User: A leucine on a loop of SYFB, from Hepatospora eriocheir, stands out because the strands of a 79-residue minibinder converge on it. What holds the pair together?

Target: MTIPDFHTTGVENHLNKFSDKIRTEMALCGFNEVLTLTLTSIEENSLINNSMNGEAVKLGNFKSKDCEIVRTSLLPGMIKAIANNLQEKLPIKIFEVSDIVKLDDSVLGASNKRYFSGIIAANTSLLEDLQGALTMVMKKAGIELTYLISDKPHFINNQSADIYIGKVLIGSIGVFNSNIVNSHFNIQYPLVGFEINLETVYDIFSN

Starting binder: RHYFHRRPRRIVAVNQDLDADGGPSLEIERDDEIFDDDGRLVARYRSRILLARVGGEVVATVLDELLELADDALLVVRR

The two are predicted to dock like this:
Amino acid sequence: MTIPDFHTTGVENHLNKFSDKIRTEMALCGFNEVLTLTLTSIEENSLINNSMNGEAVKLGNFKSKDCEIVRTSLLPGMIKAIANNLQEKLPIKIFEVSDIVKLDDSVLGASNKRYFSGIIAANTSLLEDLQGALTMVMKKAGIELTYLISDKPHFINNQSADIYIGKVLIGSIGVFNSNIVNSHFNIQYPLVGFEINLETVYDIFSN
Amino acid sequence: RHYFHRRPRRIVAVNQDLDADGGPSLEIERDDEIFDDDGRLVARYRSRILLARVGGEVVATVLDELLELADDALLVVRR
Repeated sequence: MTIPDFHTTGVENHLNKFSDKIRTEMALCGFNEVLTLTLTSIEENSLINNSMNGEAVKLGNFKSKDCEIVRTSLLPGMIKAIANNLQEKLPIKIFEVSDIVKLDDSVLGASNKRYFSGIIAANTSLLEDLQGALTMVMKKAGIELTYLISDKPHFINNQSADIYIGKVLIGSIGVFNSNIVNSHFNIQYPLVGFEINLETVYDIFSN
Repeated sequence: RHYFHRRPRRIVAVNQDLDADGGPSLEIERDDEIFDDDGRLVARYRSRILLARVGGEVVATVLDELLELADDALLVVRR
């Protein structure tokens, strides 16, 4: 059965209903949903996962440097949203459930995937609070997470973890490093964040 | 103030029929609306992006984009 290459009303409705449940539970944990733009720059998109291997779909005739590719992560746009709203009182708790696009081996050569990301900005690192919220949201959906220490280029060493359902890697959580938060975005307080492939979560849960 | 995505709407049209003119393509649509606790529309983001093969590469084309924000909305603004 080859479902990922087709849009069907039944499959899309179930993923959207699952997404809505996640949105509701995350909002009840005190997070505000944000809508970030689908198009981004190569430079800002590369801040997450430090990818230079060209997994992004490029615009054919882009009009500005800020609109070069379709995003492969929700996190750069979410951090930028915080950077554009520095007047907001801390803590700032935001999340997004939206699609990203990556090049792949499908018939078209690219696919959209539903991602779920969250960020807390506060005067101190609230990594444990963020992890607790994510764990609770997934638990309300009947899903148990396992966290294993792992380093990522965009997180501070020893302050991040890979996220699993069983043996399946679904994403990561951690404290963003100063190259992203301070040097690139000029944010003067720590940010903690997670990003998971919610479509993979849905695929596991629905079967 | 708490914001809720009351009716997430994503429509994805995929043409993977080998008999179709122009070969495979994917249209990614967003029509997202966020409301506050009082039912006021806080943000709307509509986007239509076509992914298709051009010269052996997958290339994106923006077909439509609209961003509307209430004055007090927390949202990434690029335009």

Reply: Everything here, structure or outcome, comes from computation rather than experiment. That leucine is target Leu108, met by binder Pro24, Leu26, Arg53 and Val58. The binder also covers target Leu35 to Leu39. Each trial mutates the reference, the best binder so far.

User: What does R10F+I49V+A60T do? Loop residue Arg10 forms salt bridges with target Glu12 and Asp99. On the strands, Ile49 rests on target Thr38 and Leu39, and Ala60 pairs backbones with target Lys58 and Gly60.

Reply: Predicted binding is greatly reduced, and no reliable pose emerges. Lost charge, thinner packing or crowding of the paired backbones could each contribute.

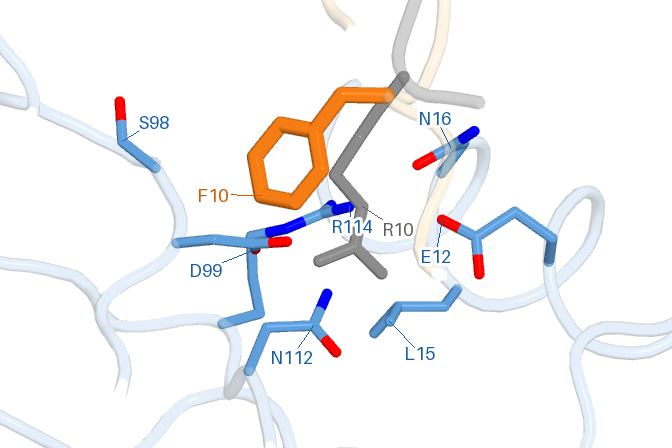
R10F on the reference pose near Glu12 and Asp99, with the old side chain gray, the new one orange and target residues blue. Dashes in these pictures mark polar contacts in a single prediction; the text counts only contacts that most of the models share.

User: And R10Y+L75I+R79Y? Besides Arg10, this changes loop residues Leu75, grazing target Val34, Ala81 and Asn85, and Arg79, grazing target Cys67.

Reply: Predicted binding is reduced. The pose shifts, with Tyr10 hydrogen-bonding to the target's Asp99 backbone and Tyr79 to its Glu33. These neutral bonds may not make up for the rearrangement.

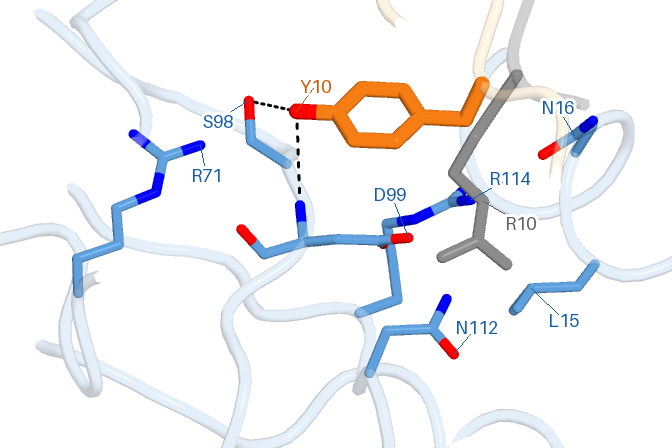
R10Y near target Asp99 and Arg114.

User: Next is V14D+R53I+R78D. Val14 has no lasting contact, strand residue Arg53 hydrogen-bonds to the target's Leu108 backbone, and Arg78 lies near target Lys80.

Reply: The result is sharply reduced predicted binding, without a dependable pose. Aspartate should suit a neighboring lysine, but isoleucine cannot supply Arg53's hydrogen bond, which may matter more.

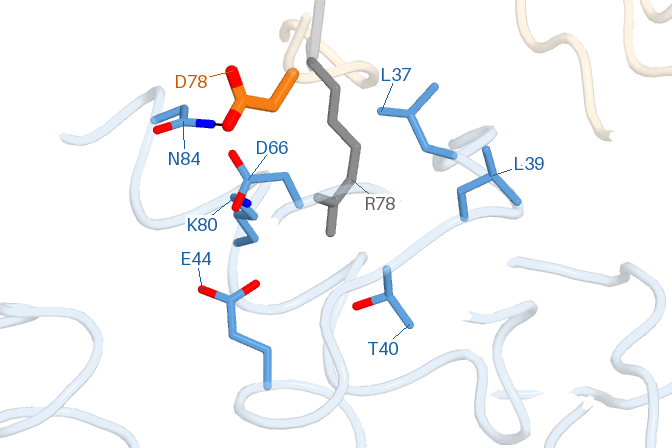
R78D near target Lys80 and Asn84.

User: What about H2S+R10M+L74A? All lie in loops: His2 is free, Arg10 has its salt bridges, and Leu74 leans on target Asn85.

Reply: Predicted binding is about unchanged, so the reference stays. The new residues only brush the target, Met10 at Ser98. Arg10's salt bridges appear dispensable.

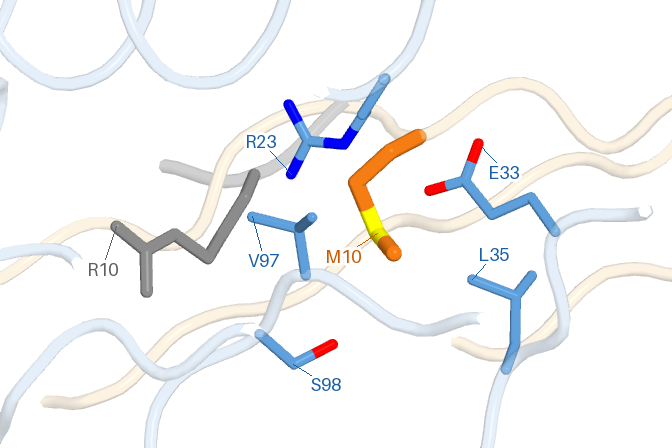
R10M near target Ser98, with the old binder laid onto the new pose.

User: R30L+I49N+A60S revisits Ile49 and Ala60. Arg30, on the first strand, hydrogen-bonds to target Thr38 and the Thr36 backbone and forms a salt bridge with Glu96.

Reply: Here predicted binding is heavily reduced, and the placement is uncertain. Leucine cannot reproduce that polar network, and asparagine is a poor partner for target Leu39, though neither effect is isolated.

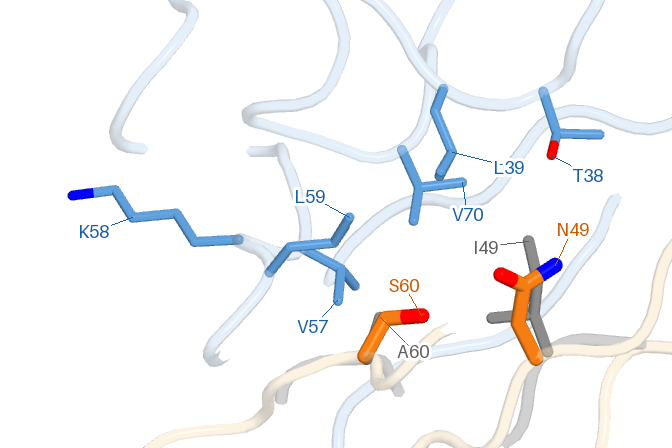
A60S and I49N near target Thr38, Leu39 and Lys58.

User: How does F4Y+P24N+R30P fare? Phe4 has no steady partner, loop residue Pro24 sits against target Val107 and Leu108, and Arg30 holds its network.

Reply: Predicted binding is again much reduced, with no trustworthy pose. Proline may disrupt the strand as well as remove Arg30's bonds, while Asn24 offers less nonpolar surface.

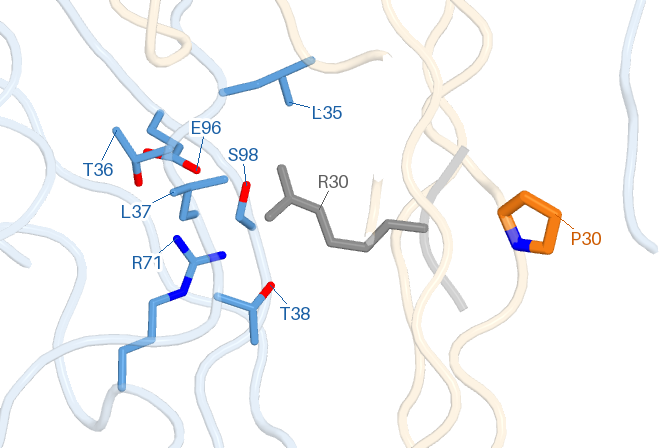
R30P near target Thr36, Thr38 and Glu96.

User: L26Q+Y45T+L67W changes three strands. Leu26 touches target Leu108 and Asn112, Tyr45 covers target Leu37 and hydrogen-bonds to the Thr38 backbone, and Leu67 has no regular contact.

Reply: Predicted binding is reduced. In a shifted pose, Gln26 hydrogen-bonds to target Asn112, Thr45 meets Leu35, and Trp67 covers Leu35 to Leu37. These contacts seem not to replace the lost leucine packing and tyrosine hydrogen bond.

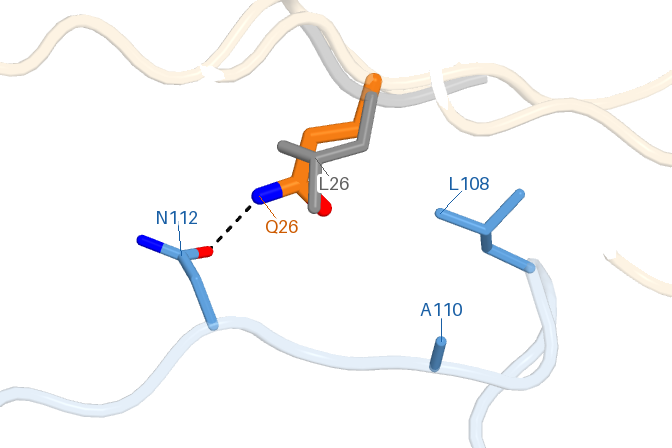
L26Q near target Leu108 and Asn112.

User: And V12S+I34V+A60L? Val12 skims target His7 and Asn112, strand residue Ile34 touches target Leu35, and Ala60 lies against target Leu59.

Reply: A large reduction in predicted binding follows, and no convincing pose. Every replacement of Ala60 so far accompanies such a loss, suggesting little room beside the paired backbones, although other mutations always come along.

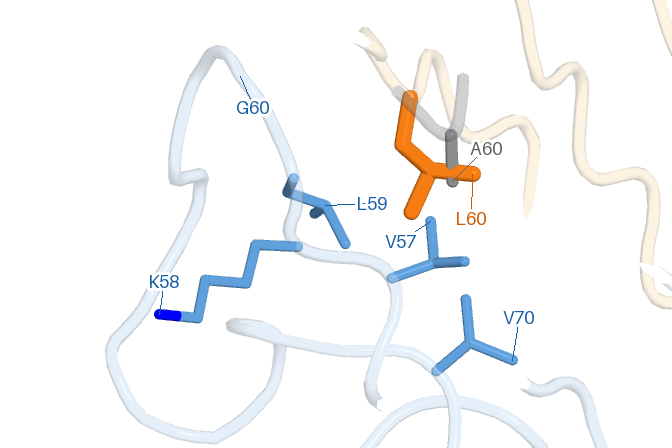
A60L near target Lys58, Leu59 and Gly60.

User: What of V12M+D32E+V58I? Val12 makes those light contacts, Asp32 touches target Leu35, and strand residue Val58 nestles among target Val57, Leu103, Leu108, Gly109 and Ala110.

Reply: Predicted binding is essentially unchanged. Met12 reaches target Glu12, Asp99 and Asn112, Glu32 stays on Leu35, and Ile58 keeps most of its pocket. The conservative swaps seem tolerated, but the added contacts bring no clear gain.

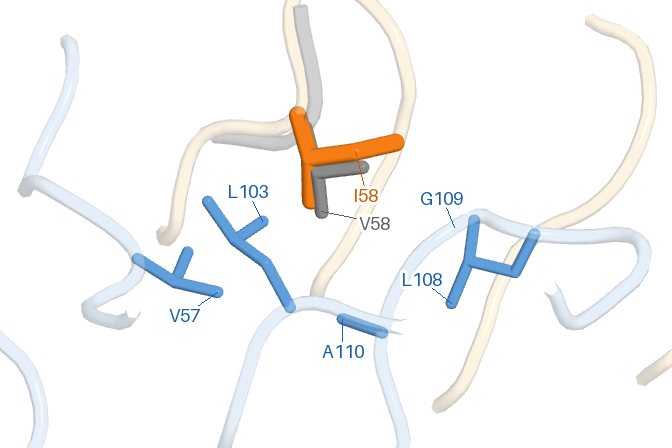
V58I near target Val57, Leu103 and Leu108.

User: Consider I11P+L26M+V62K. Ile11 grazes target His7, Leu26 lies on target Leu108 and Asn112, and strand residue Val62 brushes target Leu39 and Leu59.

Reply: Predicted binding is greatly reduced. The binder sits differently, and none of the new residues keeps a steady contact. Lysine may be unwelcome beside those leucines, but the contacts cannot identify the cause.

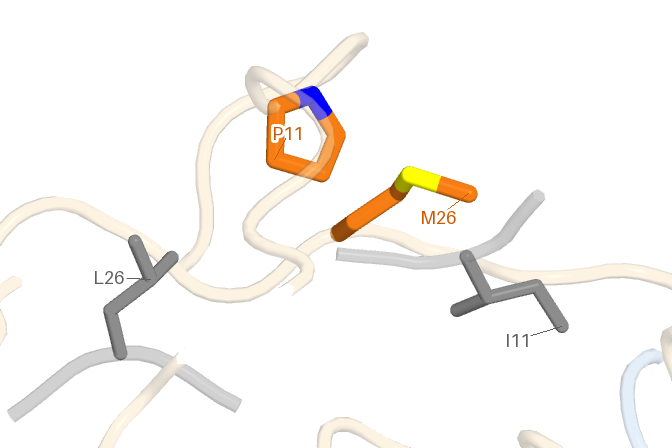
L26M and I11P, with the old binder laid onto the new pose and no target residue close enough to draw.

User: What happens with R10H+R30E+L67F? The arginines carry their salt bridges, and Leu67 is unengaged.

Reply: This trial gives reduced predicted binding. His10 and Phe67 find no stable partner. Glu30 keeps a hydrogen bond to target Thr38 but loses the links to Thr36 and Glu96, which plausibly explains some of the drop.

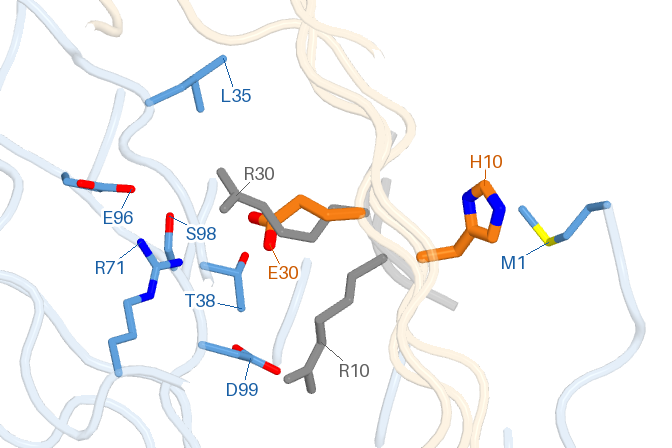
R10H and R30E near target Thr38, Glu96 and Asp99.

User: And L26Q+R30V+L51H? Alongside Leu26 on target Leu108 and Arg30 in its network, this changes strand residue Leu51, which touches target Val101.

Reply: Predicted binding is severely reduced, leaving no credible pose. Two hydrophobic contacts turn polar while the polar network loses its arginine, so the side chains probably mismatch both surfaces.

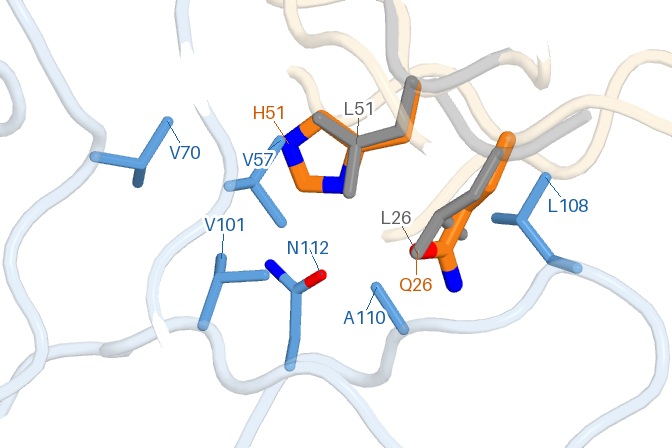
L51H and L26Q near target Val101, Leu108 and Asn112.

User: R10K+I11T+L75H alters the loops: Arg10 with its salt bridges, Ile11 near target His7, and Leu75 lightly on target Val34, Ala81 and Asn85.

Reply: Predicted binding is roughly unchanged, though the pose shifts. Lys10 only grazes target Glu12, Thr11 brushes Asn112, and His75 hydrogen-bonds to Glu88. Flexible side chains seem acceptable at position 10, whereas rings there have accompanied losses.

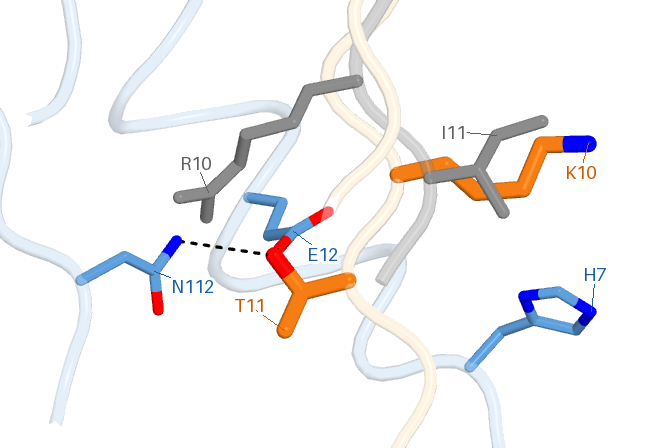
R10K and I11T near target His7, Glu12 and Asn112, with the old binder laid onto the new pose.

User: How about Q16P+S47I+L69V? Gln16 and Leu69 have no steady contacts, and Ser47, on the second strand, just reaches target Thr38.

Reply: Predicted binding is improved, and this becomes the reference. Ile47 packs against target Thr38 and Leu39, taking over Leu39 from binder Ile49. Pro16 grazes target Val107, and Val69 stays free. Isoleucine's larger nonpolar surface is the likeliest reason, though it is not tested alone.

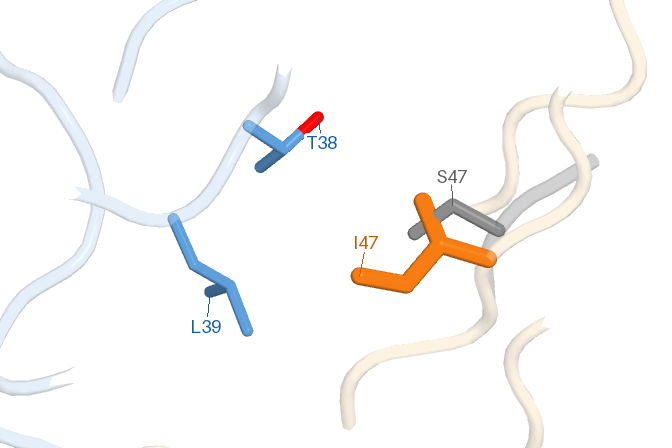
S47I near target Thr38 and Leu39.

User: From there, what does F4Y+R53H+L75E do? Phe4 brushes target Glu33, and Arg53 bonds to the target's Leu108 backbone. Leu75 now rests on target Asn85 and Ile92, with a backbone hydrogen bond to Asn85.

Reply: Predicted binding is strongly reduced, and the pose is unresolved. Histidine may be too short to replace Arg53, and Glu75 would bring negative charge near target Ile92 and Glu88.

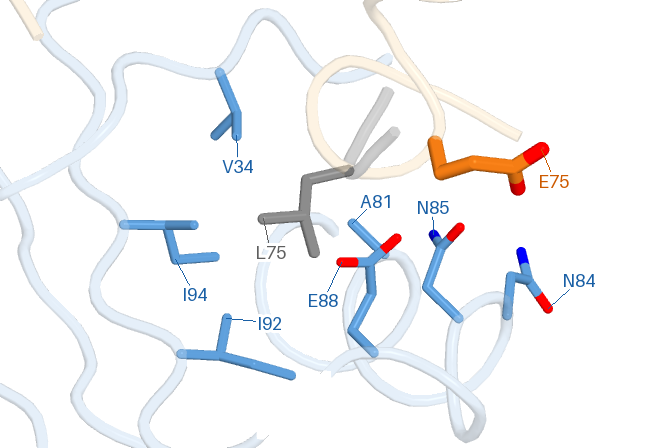
L75E near target Asn85, Glu88 and Ile92.

User: And L66R+L75F+V77Q? Leu66 is unengaged, and Leu75 sits on target Asn85 and Ile92. Loop residue Val77 pairs backbones with target Leu35 and touches Thr36, Leu37 and Ala81.

Reply: The outcome is improved predicted binding, making this the reference. Phe75 spreads over target Val34, Asn85, Glu88, Ile92 and Ile94. Gln77 keeps the backbone pairing and adds a hydrogen bond to the target's Leu37 backbone, while Arg66 makes no lasting contact. Fuller packing and the added bond may share the credit.

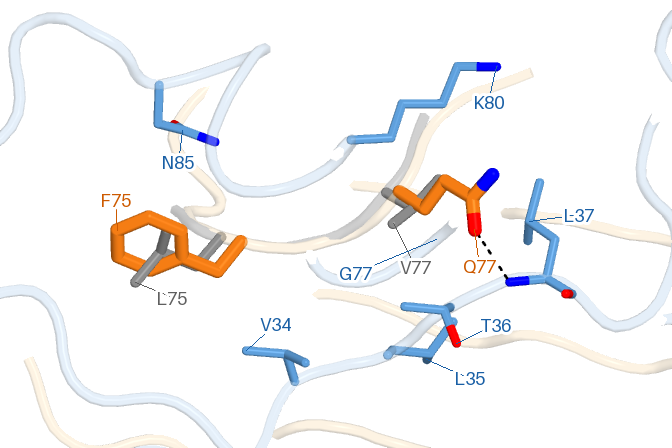
L75F and V77Q near target Val34, Leu37 and Asn85.

User: Which design is best overall?

Reply: The one carrying Q16P+S47I+L69V and L66R+L75F+V77Q. Its interface is confidently modelled, and its predicted binding is improved over the start.

Final binder: RHYFHRRPRRIVAVNPDLDADGGPSLEIERDDEIFDDDGRLVARYRIRILLARVGGEVVATVLDERLEVADDALFVQRR

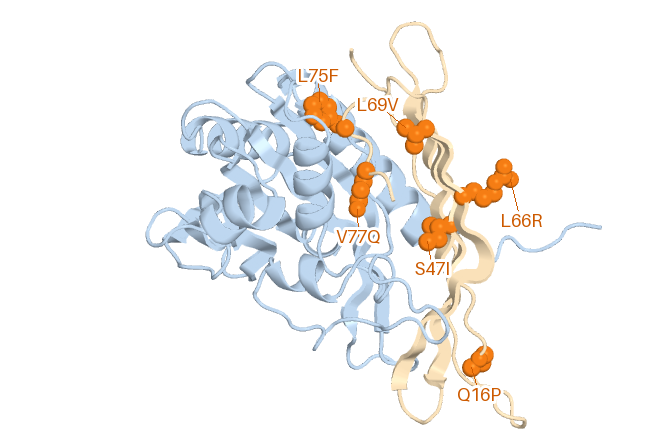
The final complex, with the target pale blue, the binder pale orange and side chains that differ from the start as orange spheres.

User: So what does this target want?

Reply: The predictions favor nonpolar binder residues around target Leu108, namely Pro24, Leu26 and valine or isoleucine at 58, with Arg53 reaching that loop's backbone. They favor Arg30 facing target Thr36, Thr38 and Glu96, and a small Ala60 where the backbones pair. Along target Leu35 to Leu39, they favor Tyr45, Ile47 and Gln77, with Phe75 on the patch around Val34, Ile92 and Ile94.

They disfavor replacing binder Arg30, Arg53 or Ala60, making the hydrophobic contacts polar, and placing a ring at 10 or an acid at 75. Since mutations always come in groups, each preference remains an inference.